Target, the winged helix-turn-helix domain-containing protein from Poribacteria bacterium: MEVQMLDSIGSVAGVIWRYLENNNEATLTKLTRELGETERTVLMGVGWLAREGKLDFERRKQGTYITLKTQHSNAEVA
Starting design, an antibody Fv with a heavy-chain and a light-chain variable domain: VH: QVQLVQSGAEVKKPGSSVKVSCKASGGTFSKAVISWVRQAPGQGLEWMGGIDPEDGETNYAQKFQGRVTITADESTSTAYMELSSLRSEDTAVYYCARDNVDIPLPAFWGQGTLVTVSS VL: DIVMTQSPDSLAVSLGERATINCKSSQSLLNRRRANRRRAWYQQKPGQPPKLLIYWASNRASGVPDRFSGSGSGTDFTLTISSLQAEDVAVYYCQQNNGMRLTFGQGTKVEIK

Predicted complex (target, then binder):
Amino acid sequence: MEVQMLDSIGSVAGVIWRYLENNNEATLTKLTRELGETERTVLMGVGWLAREGKLDFERRKQGTYITLKTQHSNAEVA
Amino acid sequence: QVQLVQSGAEVKKPGSSVKVSCKASGGTFSKAVISWVRQAPGQGLEWMGGIDPEDGETNYAQKFQGRVTITADESTSTAYMELSSLRSEDTAVYYCARDNVDIPLPAFWGQGTLVTVSS
Amino acid sequence: DIVMTQSPDSLAVSLGERATINCKSSQSLLNRRRANRRRAWYQQKPGQPPKLLIYWASNRASGVPDRFSGSGSGTDFTLTISSLQAEDVAVYYCQQNNGMRLTFGQGTKVEIK
């Protein structure tokens, strides 16, 4: 795996984090359209944030919604 | 391979409604936006609206707001476009198109459905 | 709403010569992340649905010959056919998306001179 790919994944993770902070929730489709990224890239960024323990996932009727873990004083601010 | 098959041609009277279906096969239905685009005879492509099947969100072109309803049924992998209060200028070929999830832009197009509105 | 204006409306070009189609949008997407990824070109031949030709402003879709190229940024972008072939006779549409909302240019008919 190239070092440039790891930097790219971390960068997209940060962009996703800031999006969720400003918009509360999103589906994968919303993230790809709003961020102008491929599903593959969004999923890698989501995986990065999930591994860091930053996300909650909620299955609703027709999709999975992604949110930041909430309520604690140590929520990240950009 | 994603394929989109639309319902057959229709002839309608002014003031009525039409509902065109678009059945998708291949890929996961709920992972990509479905858009509806029409083309009047000899004219260009005109976006009417779209639906994100993942959350049910719809967006409509301002021109069609109030006359168009787009829905999706995941259980049958079918999207629908209903246009009401038809006029002769609504005579057109109506296309459905689906995004490629790796390139979120309309990449797969149905064969088109001719709707003729005549008195 | 955003208006996409193509020029010219029609274009007659000799076989093997260059064809150039310009597209201008009434609004820039420069403030949106990945603005160039929101632009495409479609080819449509008579009796057929449109076919994605160029995506992300400059990337050729699968199976599209090297003679097709796209370029541009901001409100102006261009499709170029470097050496026109008989099978390239079609109508070409530029397209821009903003979220789920799509806008198409009016189309440019390309013919053999």

Residues are numbered sequentially along each chain shown, not by an antibody numbering scheme. No molecule described here has been made or assayed; the structures and the effects on binding are all computed predictions.

The site on the target centers on the stretch from Thr27 to Glu39, mostly helical with a loop at Gly36 to Thr38, and is flanked by Gln62 to Tyr65 and by Val15. It is strongly charged. Target Lys30 and Arg33 are basic, while target Glu34, Glu37 and Glu39 are acidic. The starting design answers with opposite charges. On the heavy-chain, Glu57 pairs with target Lys30, Asp99 with target Arg33, and Lys31 with target Glu39, while Glu54 hydrogen-bonds to target Thr29. On the light-chain, a run of arginines in CDR-L1 (Arg32, Arg33, Arg34, Arg37 and Arg38) surrounds the acidic loop, and Trp56 packs against target Thr38.

The first mutant carries light-chain Arg34Leu, in CDR-L1, and its predicted affinity is lower than that of the starting design, which remains the running best. Arg34 lies against target Gly36 and forms a salt bridge with target Glu37. Leu34 has no confidently placed contacts. Leucine is uncharged, so it cannot replace the salt bridge, which probably contributes to the loss.

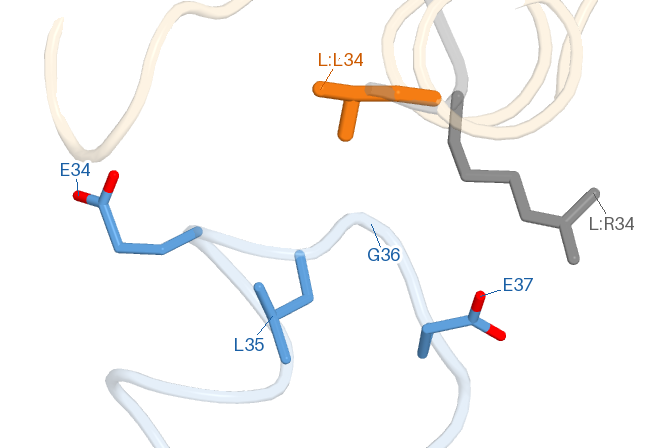
Light-chain Arg34Leu near target Glu34, Leu35, Gly36 and Glu37, with the old side chain in gray, the new one in orange and the target in blue. Only one of the repeated predictions is pictured each time, with dashes for its possible hydrogen bonds; the text goes by what most predictions agree on, which may be fewer bonds.

The next mutant combines heavy-chain Pro104Lys, in CDR-H3, with light-chain Arg34Phe. Together they are predicted to impair binding, and the running best stands. Pro104 makes only slight contact with target Thr32, Arg33 and Glu37, whereas Arg34 holds the salt bridge with target Glu37. Neither new side chain is placed with confidence. Phenylalanine cannot supply the lost charge, a likely part of the problem, but the pair does not show how much Lys104 adds.

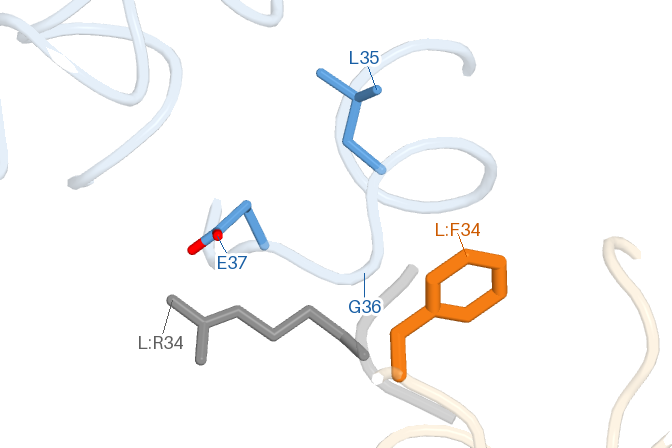
Light-chain Arg34Phe, laid onto the earlier design's pose, near target Leu35, Gly36 and Glu37.

In the mutant with light-chain Arg32Asn, also in CDR-L1, predicted binding is reduced, so the change is not kept. Arg32 forms a salt bridge with target Glu34 and its side chain also hydrogen-bonds to that residue's backbone. The model offers no reliable placement for Asn32. Asparagine is shorter and neutral, so the salt bridge is lost, but this alone does not establish why the prediction falls.

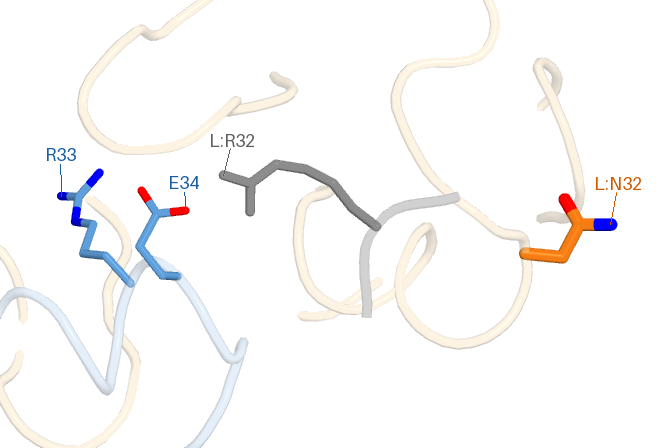
Light-chain Arg32Asn, laid onto the earlier design's pose, near target Arg33 and Glu34.

Heavy-chain Lys31Phe, in CDR-H1, and Asp55Ile, in CDR-H2, come together in the following mutant, whose predicted binding is essentially unchanged; the running best is retained. Lys31 pairs with target Glu39, and Asp55 packs on target Tyr65. In their place, the backbone of Phe31 hydrogen-bonds to target Thr29, while Ile55 packs on target Thr27, Gln62 and Tyr65 and shares a backbone-to-backbone hydrogen bond with Gln62. Heavy-chain Glu54, however, loses its hydrogen bonds to target Thr29. The gains and losses may offset each other, and the separate effects cannot be told apart.

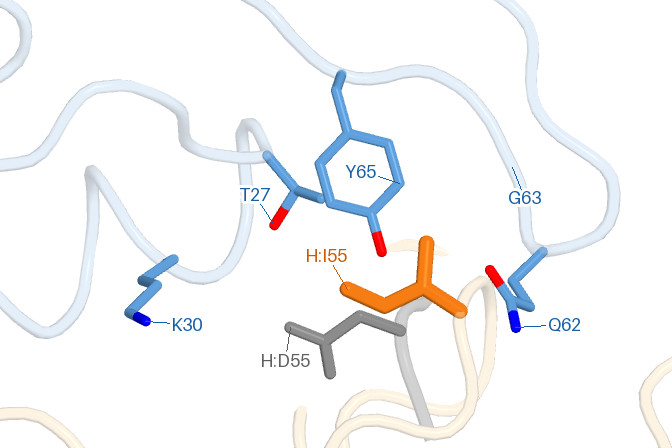
Heavy-chain Asp55Ile near target Thr27, Lys30, Gln62, Gly63 and Tyr65.

Light-chain Arg32Val returns to the position facing target Glu34, and predicted affinity is about the same as before. The running best does not change. Val32 has no steady contact with the target, so both the salt bridge and the hydrogen bond of Arg32 disappear. Since asparagine at this position lowers the prediction and valine does not, loss of the charge cannot by itself explain the difference, and the contacts offer no further reason.

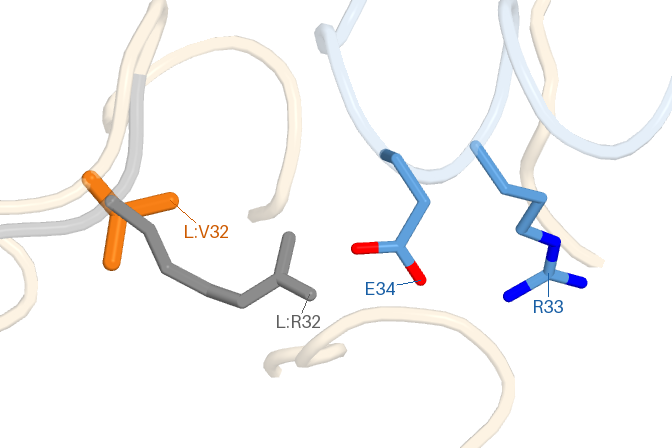
Light-chain Arg32Val near target Arg33 and Glu34.

The mutant with heavy-chain Glu57Gln, in CDR-H2, and light-chain Met100Asn, in CDR-L3, is predicted to bind less well, and neither change is carried forward. Glu57 forms a salt bridge with target Lys30, and Met100 lightly touches target Arg33. Both replacements lack a confident pose. Glutamine is close to glutamate in size but has no charge, so losing the pairing with Lys30 may matter; the double change leaves that unproven.

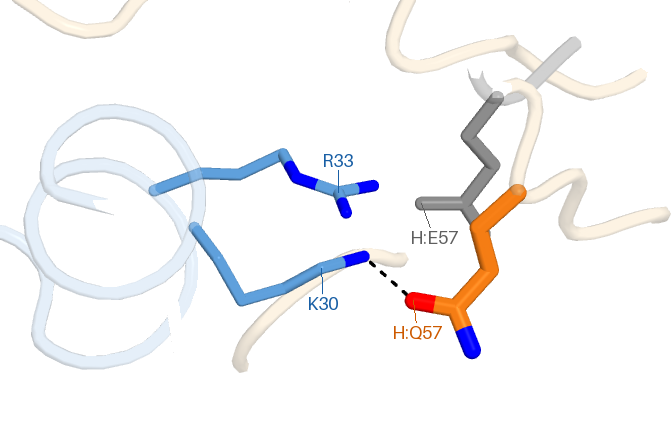
Heavy-chain Glu57Gln near target Lys30 and Arg33.

Light-chain Met100Ala, tried alone, leaves predicted binding unchanged, and the running best stays in place. Met100 has only a slight contact with target Arg33, and Ala100 grazes Arg33 and Glu34 just as lightly. Trimming the side chain gives up little that the model shows, which fits the neutral outcome.

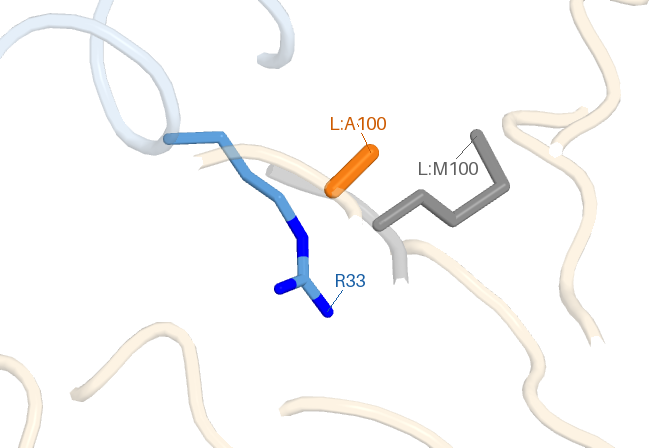
Light-chain Met100Ala near target Arg33.

Two heavy-chain changes, Val33Asn in CDR-H1 and Val101Met in CDR-H3, define the next mutant, and its predicted affinity is lower. The running best is kept. Val33 packs on target Arg33, while Val101 touches target Glu39 only slightly. Asn33 and Met101 are both poorly resolved in the model. Replacing valine with polar asparagine may weaken the packing on Arg33, but the two changes are not separated.

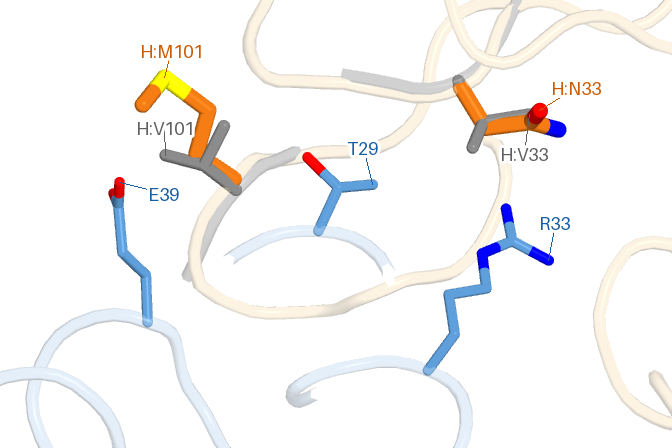
Heavy-chain Val33Asn and Val101Met, laid onto the earlier design's pose, near target Thr29, Arg33 and Glu39.

Heavy-chain Glu54Leu, in CDR-H2, joined with light-chain Arg34Leu, is predicted to impair binding, so both are set aside. Glu54 packs on target Thr27, hydrogen-bonds to the side chain and backbone of target Thr29, and shares a backbone-to-backbone hydrogen bond with target Gly63. Leu54 and Leu34 have no dependable pose. A leucine side chain cannot make the hydrogen bonds of Glu54, yet Arg34Leu lowers the prediction on its own, so the share due to Glu54Leu remains unknown.

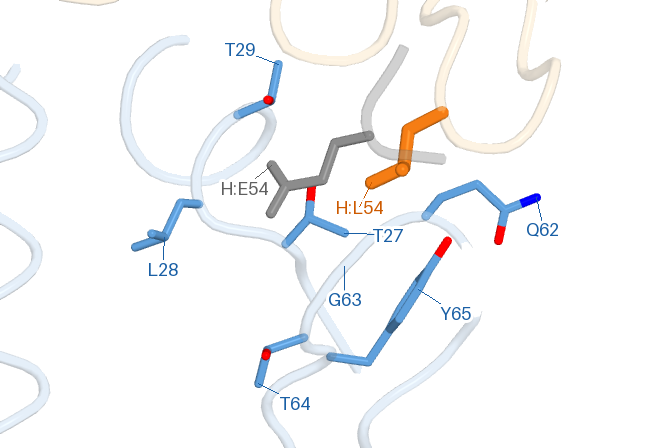
Heavy-chain Glu54Leu near target Thr27, Leu28, Thr29, Gln62, Gly63, Thr64 and Tyr65.

With heavy-chain Lys31Arg, in CDR-H1, and Pro53Val, in CDR-H2, predicted binding is improved, and this mutant becomes the running best. Arg31 keeps the salt bridge of Lys31 with target Glu39 and adds packing on target Leu28 and a hydrogen bond to target Thr29. Val53, like Pro53, only brushes target Gln62. Heavy-chain Asp52 and Asp55 also gain salt bridges with target Lys30. Arginine's larger, still positive side chain may account for its added contacts, but the benefit belongs to the pair as tested.

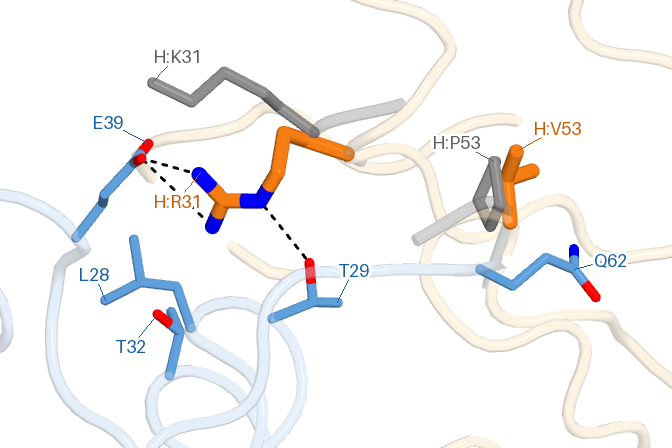
Heavy-chain Lys31Arg and Pro53Val near target Leu28, Thr29, Thr32, Glu39 and Gln62.

Heavy-chain Arg31Phe, made on this new running best, gives a much lower predicted affinity, and Arg31 stays. The packing on target Leu28, the hydrogen bond to Thr29 and the salt bridge with Glu39 give way to a phenylalanine with no confident placement. Losing the positive charge is a plausible cause. Phenylalanine is tolerated here earlier, but there it replaces lysine and is accompanied by Asp55Ile.

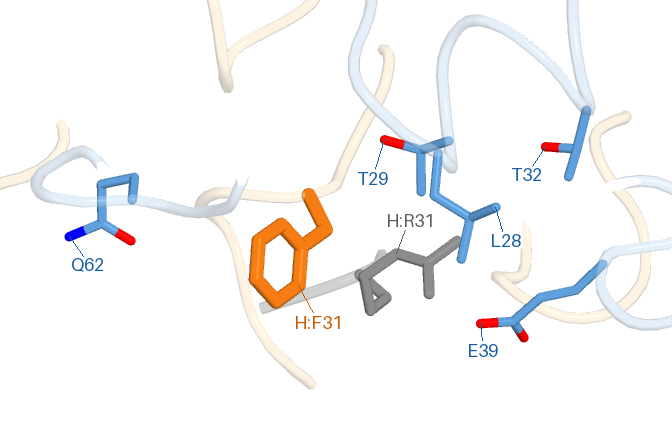
Heavy-chain Arg31Phe near target Leu28, Thr29, Thr32, Glu39 and Gln62.

Heavy-chain Pro104Phe and light-chain Arg32Pro together are predicted to weaken binding greatly, and the running best is unaffected. Phe104 packs on target Thr32 and Arg33, where Pro104 packs on Arg33 alone. Pro32 has no steady contact and lacks the salt bridge of Arg32 with target Glu34. The whole pose also shifts: heavy-chain Arg31 loses its packing on Leu28 and its salt bridge with Glu39. More local packing at position 104 evidently does not offset the wider losses, and the pair cannot be divided into separate effects.

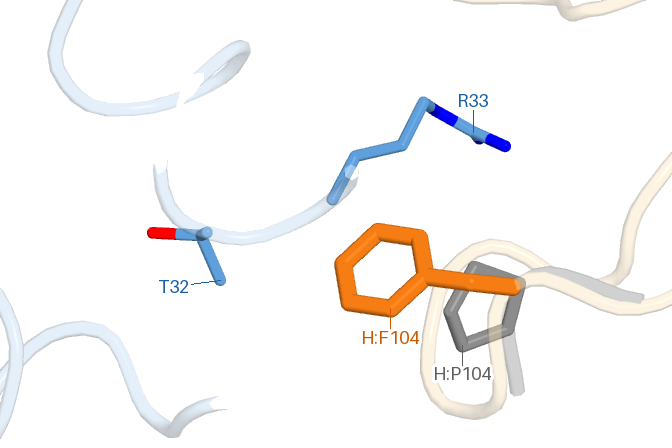
Heavy-chain Pro104Phe near target Thr32 and Arg33, with the old binder laid onto the new pose.

In the mutant with light-chain Arg34Lys and Arg37Tyr, both in CDR-L1, predicted binding is reduced, and both arginines are retained. Lys34 still packs on target Gly36 but has no salt bridge with Glu37. Tyr37 only skims Gly36, where Arg37 hydrogen-bonds to the Gly36 backbone and pairs with Glu37. The combined loss of both salt bridges with Glu37 is the likeliest reason, though neither change is tested alone here.

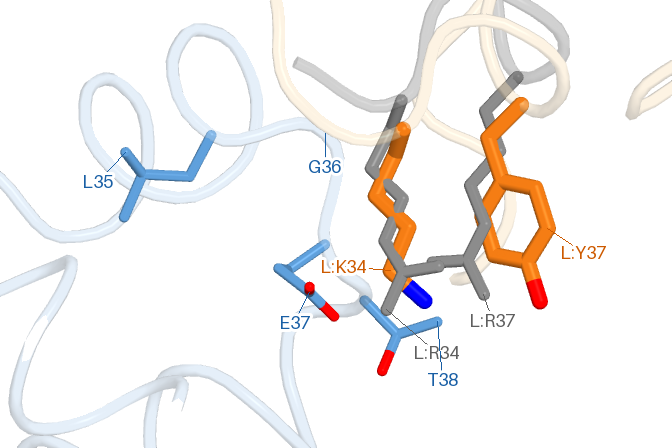
Light-chain Arg34Lys and Arg37Tyr near target Leu35, Gly36, Glu37 and Thr38.

Heavy-chain Asp99Phe, in CDR-H3, brings a large drop in predicted affinity and is not adopted. Asp99 both packs on target Arg33 and forms a salt bridge with it, whereas Phe99 has no trustworthy pose. Phenylalanine replaces a small acidic side chain with a bulky neutral one, so the loss of charge pairing with Arg33 probably counts against it.

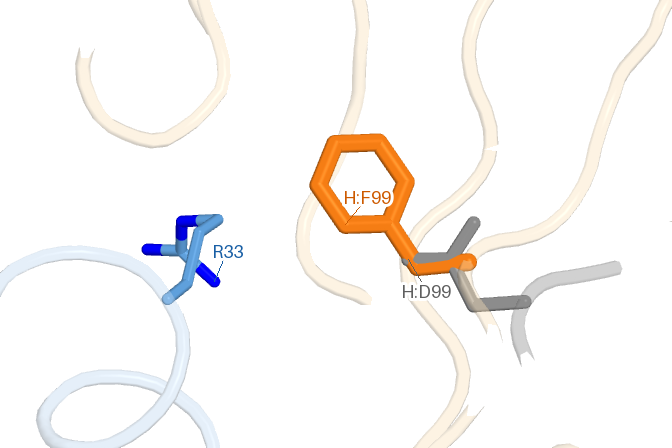
Heavy-chain Asp99Phe near target Arg33.

Light-chain Arg34Pro is predicted to impair binding severely, leaving the running best as it is. Arg34 again contributes packing on target Gly36 and the salt bridge with Glu37, and Pro34 cannot be placed with confidence. Proline has no charge to offer Glu37, and its rigid ring may also disturb the CDR-L1 loop.

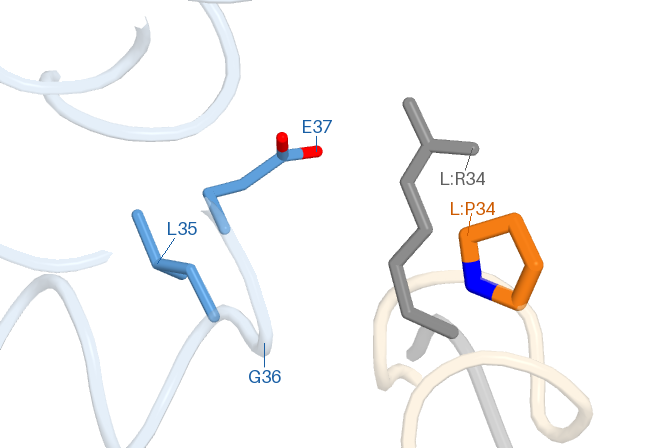
Light-chain Arg34Pro near target Leu35, Gly36 and Glu37.

Heavy-chain Pro104Gln, a single change in CDR-H3, is predicted to improve binding and gives a new running best. Pro104 packs on target Arg33. Gln104 instead packs on target Thr32, and its side chain hydrogen-bonds to the backbone of target Glu37. Glutamine's polar side chain can form a bond that proline's cannot, which plausibly explains the gain, even though light-chain Arg33 loses its hydrogen bond to the Leu35 backbone.

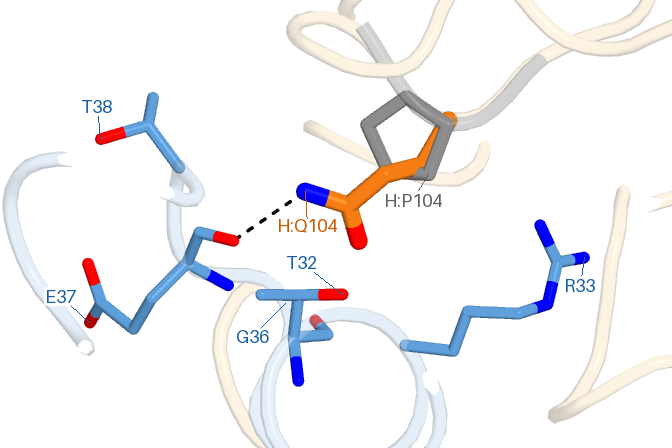
Heavy-chain Pro104Gln near target Thr32, Arg33, Gly36, Glu37 and Thr38.

The mutant with heavy-chain Gly56Asn, in CDR-H2, and light-chain Met100Leu, in CDR-L3, has higher predicted affinity and replaces the running best. Asn56 touches target Gln62 as slightly as Gly56 does, while Leu100 packs on target Arg33 more firmly than Met100. Around them, heavy-chain Asp52 gains packing and a salt bridge with Arg33, as Asp99 loses its salt bridge and Val33 its packing there. Leucine's nonpolar contact may help, but the pair does not isolate it.

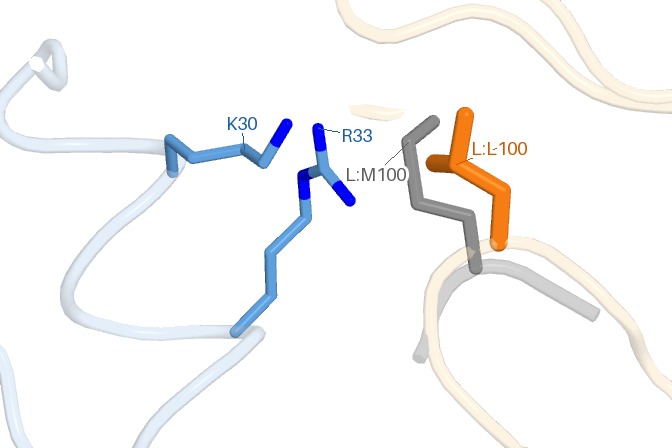
Light-chain Met100Leu near target Lys30 and Arg33.

This mutant is the overall best, and its predicted binding is far stronger than that of the starting design. It carries heavy-chain Lys31Arg, Pro53Val, Gly56Asn and Pro104Gln, with light-chain Met100Leu.

Final design, heavy-chain and light-chain: VH: QVQLVQSGAEVKKPGSSVKVSCKASGGTFSRAVISWVRQAPGQGLEWMGGIDVEDNETNYAQKFQGRVTITADESTSTAYMELSSLRSEDTAVYYCARDNVDIQLPAFWGQGTLVTVSS VL: DIVMTQSPDSLAVSLGERATINCKSSQSLLNRRRANRRRAWYQQKPGQPPKLLIYWASNRASGVPDRFSGSGSGTDFTLTISSLQAEDVAVYYCQQNNGLRLTFGQGTKVEIK

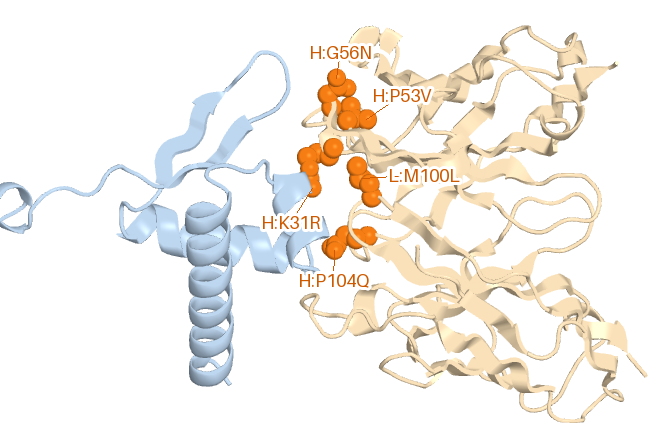
The whole final complex, with the target in pale blue, the binder in pale orange and the side chains that differ from the start as orange spheres.

Overall, the predictions favor a binder that mirrors the target's charges. Around target Glu37, they favor arginine at light-chain position 34: leucine and proline each lower the prediction alone, and phenylalanine and lysine do so in combination with other changes. Arg37 supports the same loop, but is tested only alongside Arg34Lys. Light-chain position 32 is less clear, since valine is tolerated and asparagine is not.

Facing target Lys30 and Arg33, acidic heavy-chain side chains suit the site. Asp99 should not become phenylalanine, although its own salt bridge is absent from the final model, where Asp52, Asp55 and Glu57 pair with Arg33. Keeping Glu54 and Glu57 is a reasonable but less certain lesson, because their replacements are never tested alone.

At heavy-chain position 31, a long basic side chain reaching target Glu39 and Thr29 is favored, with arginine in the best design; phenylalanine is costly once arginine is in place. At position 104, a neutral polar glutamine that reaches the Glu37 backbone is favored over proline, while lysine and phenylalanine appear only in weaker pairs. Light-chain position 100 accepts alanine, and leucine may add packing on Arg33. The main thing to avoid is giving up a charged contact in exchange for a neutral side chain that the model cannot place.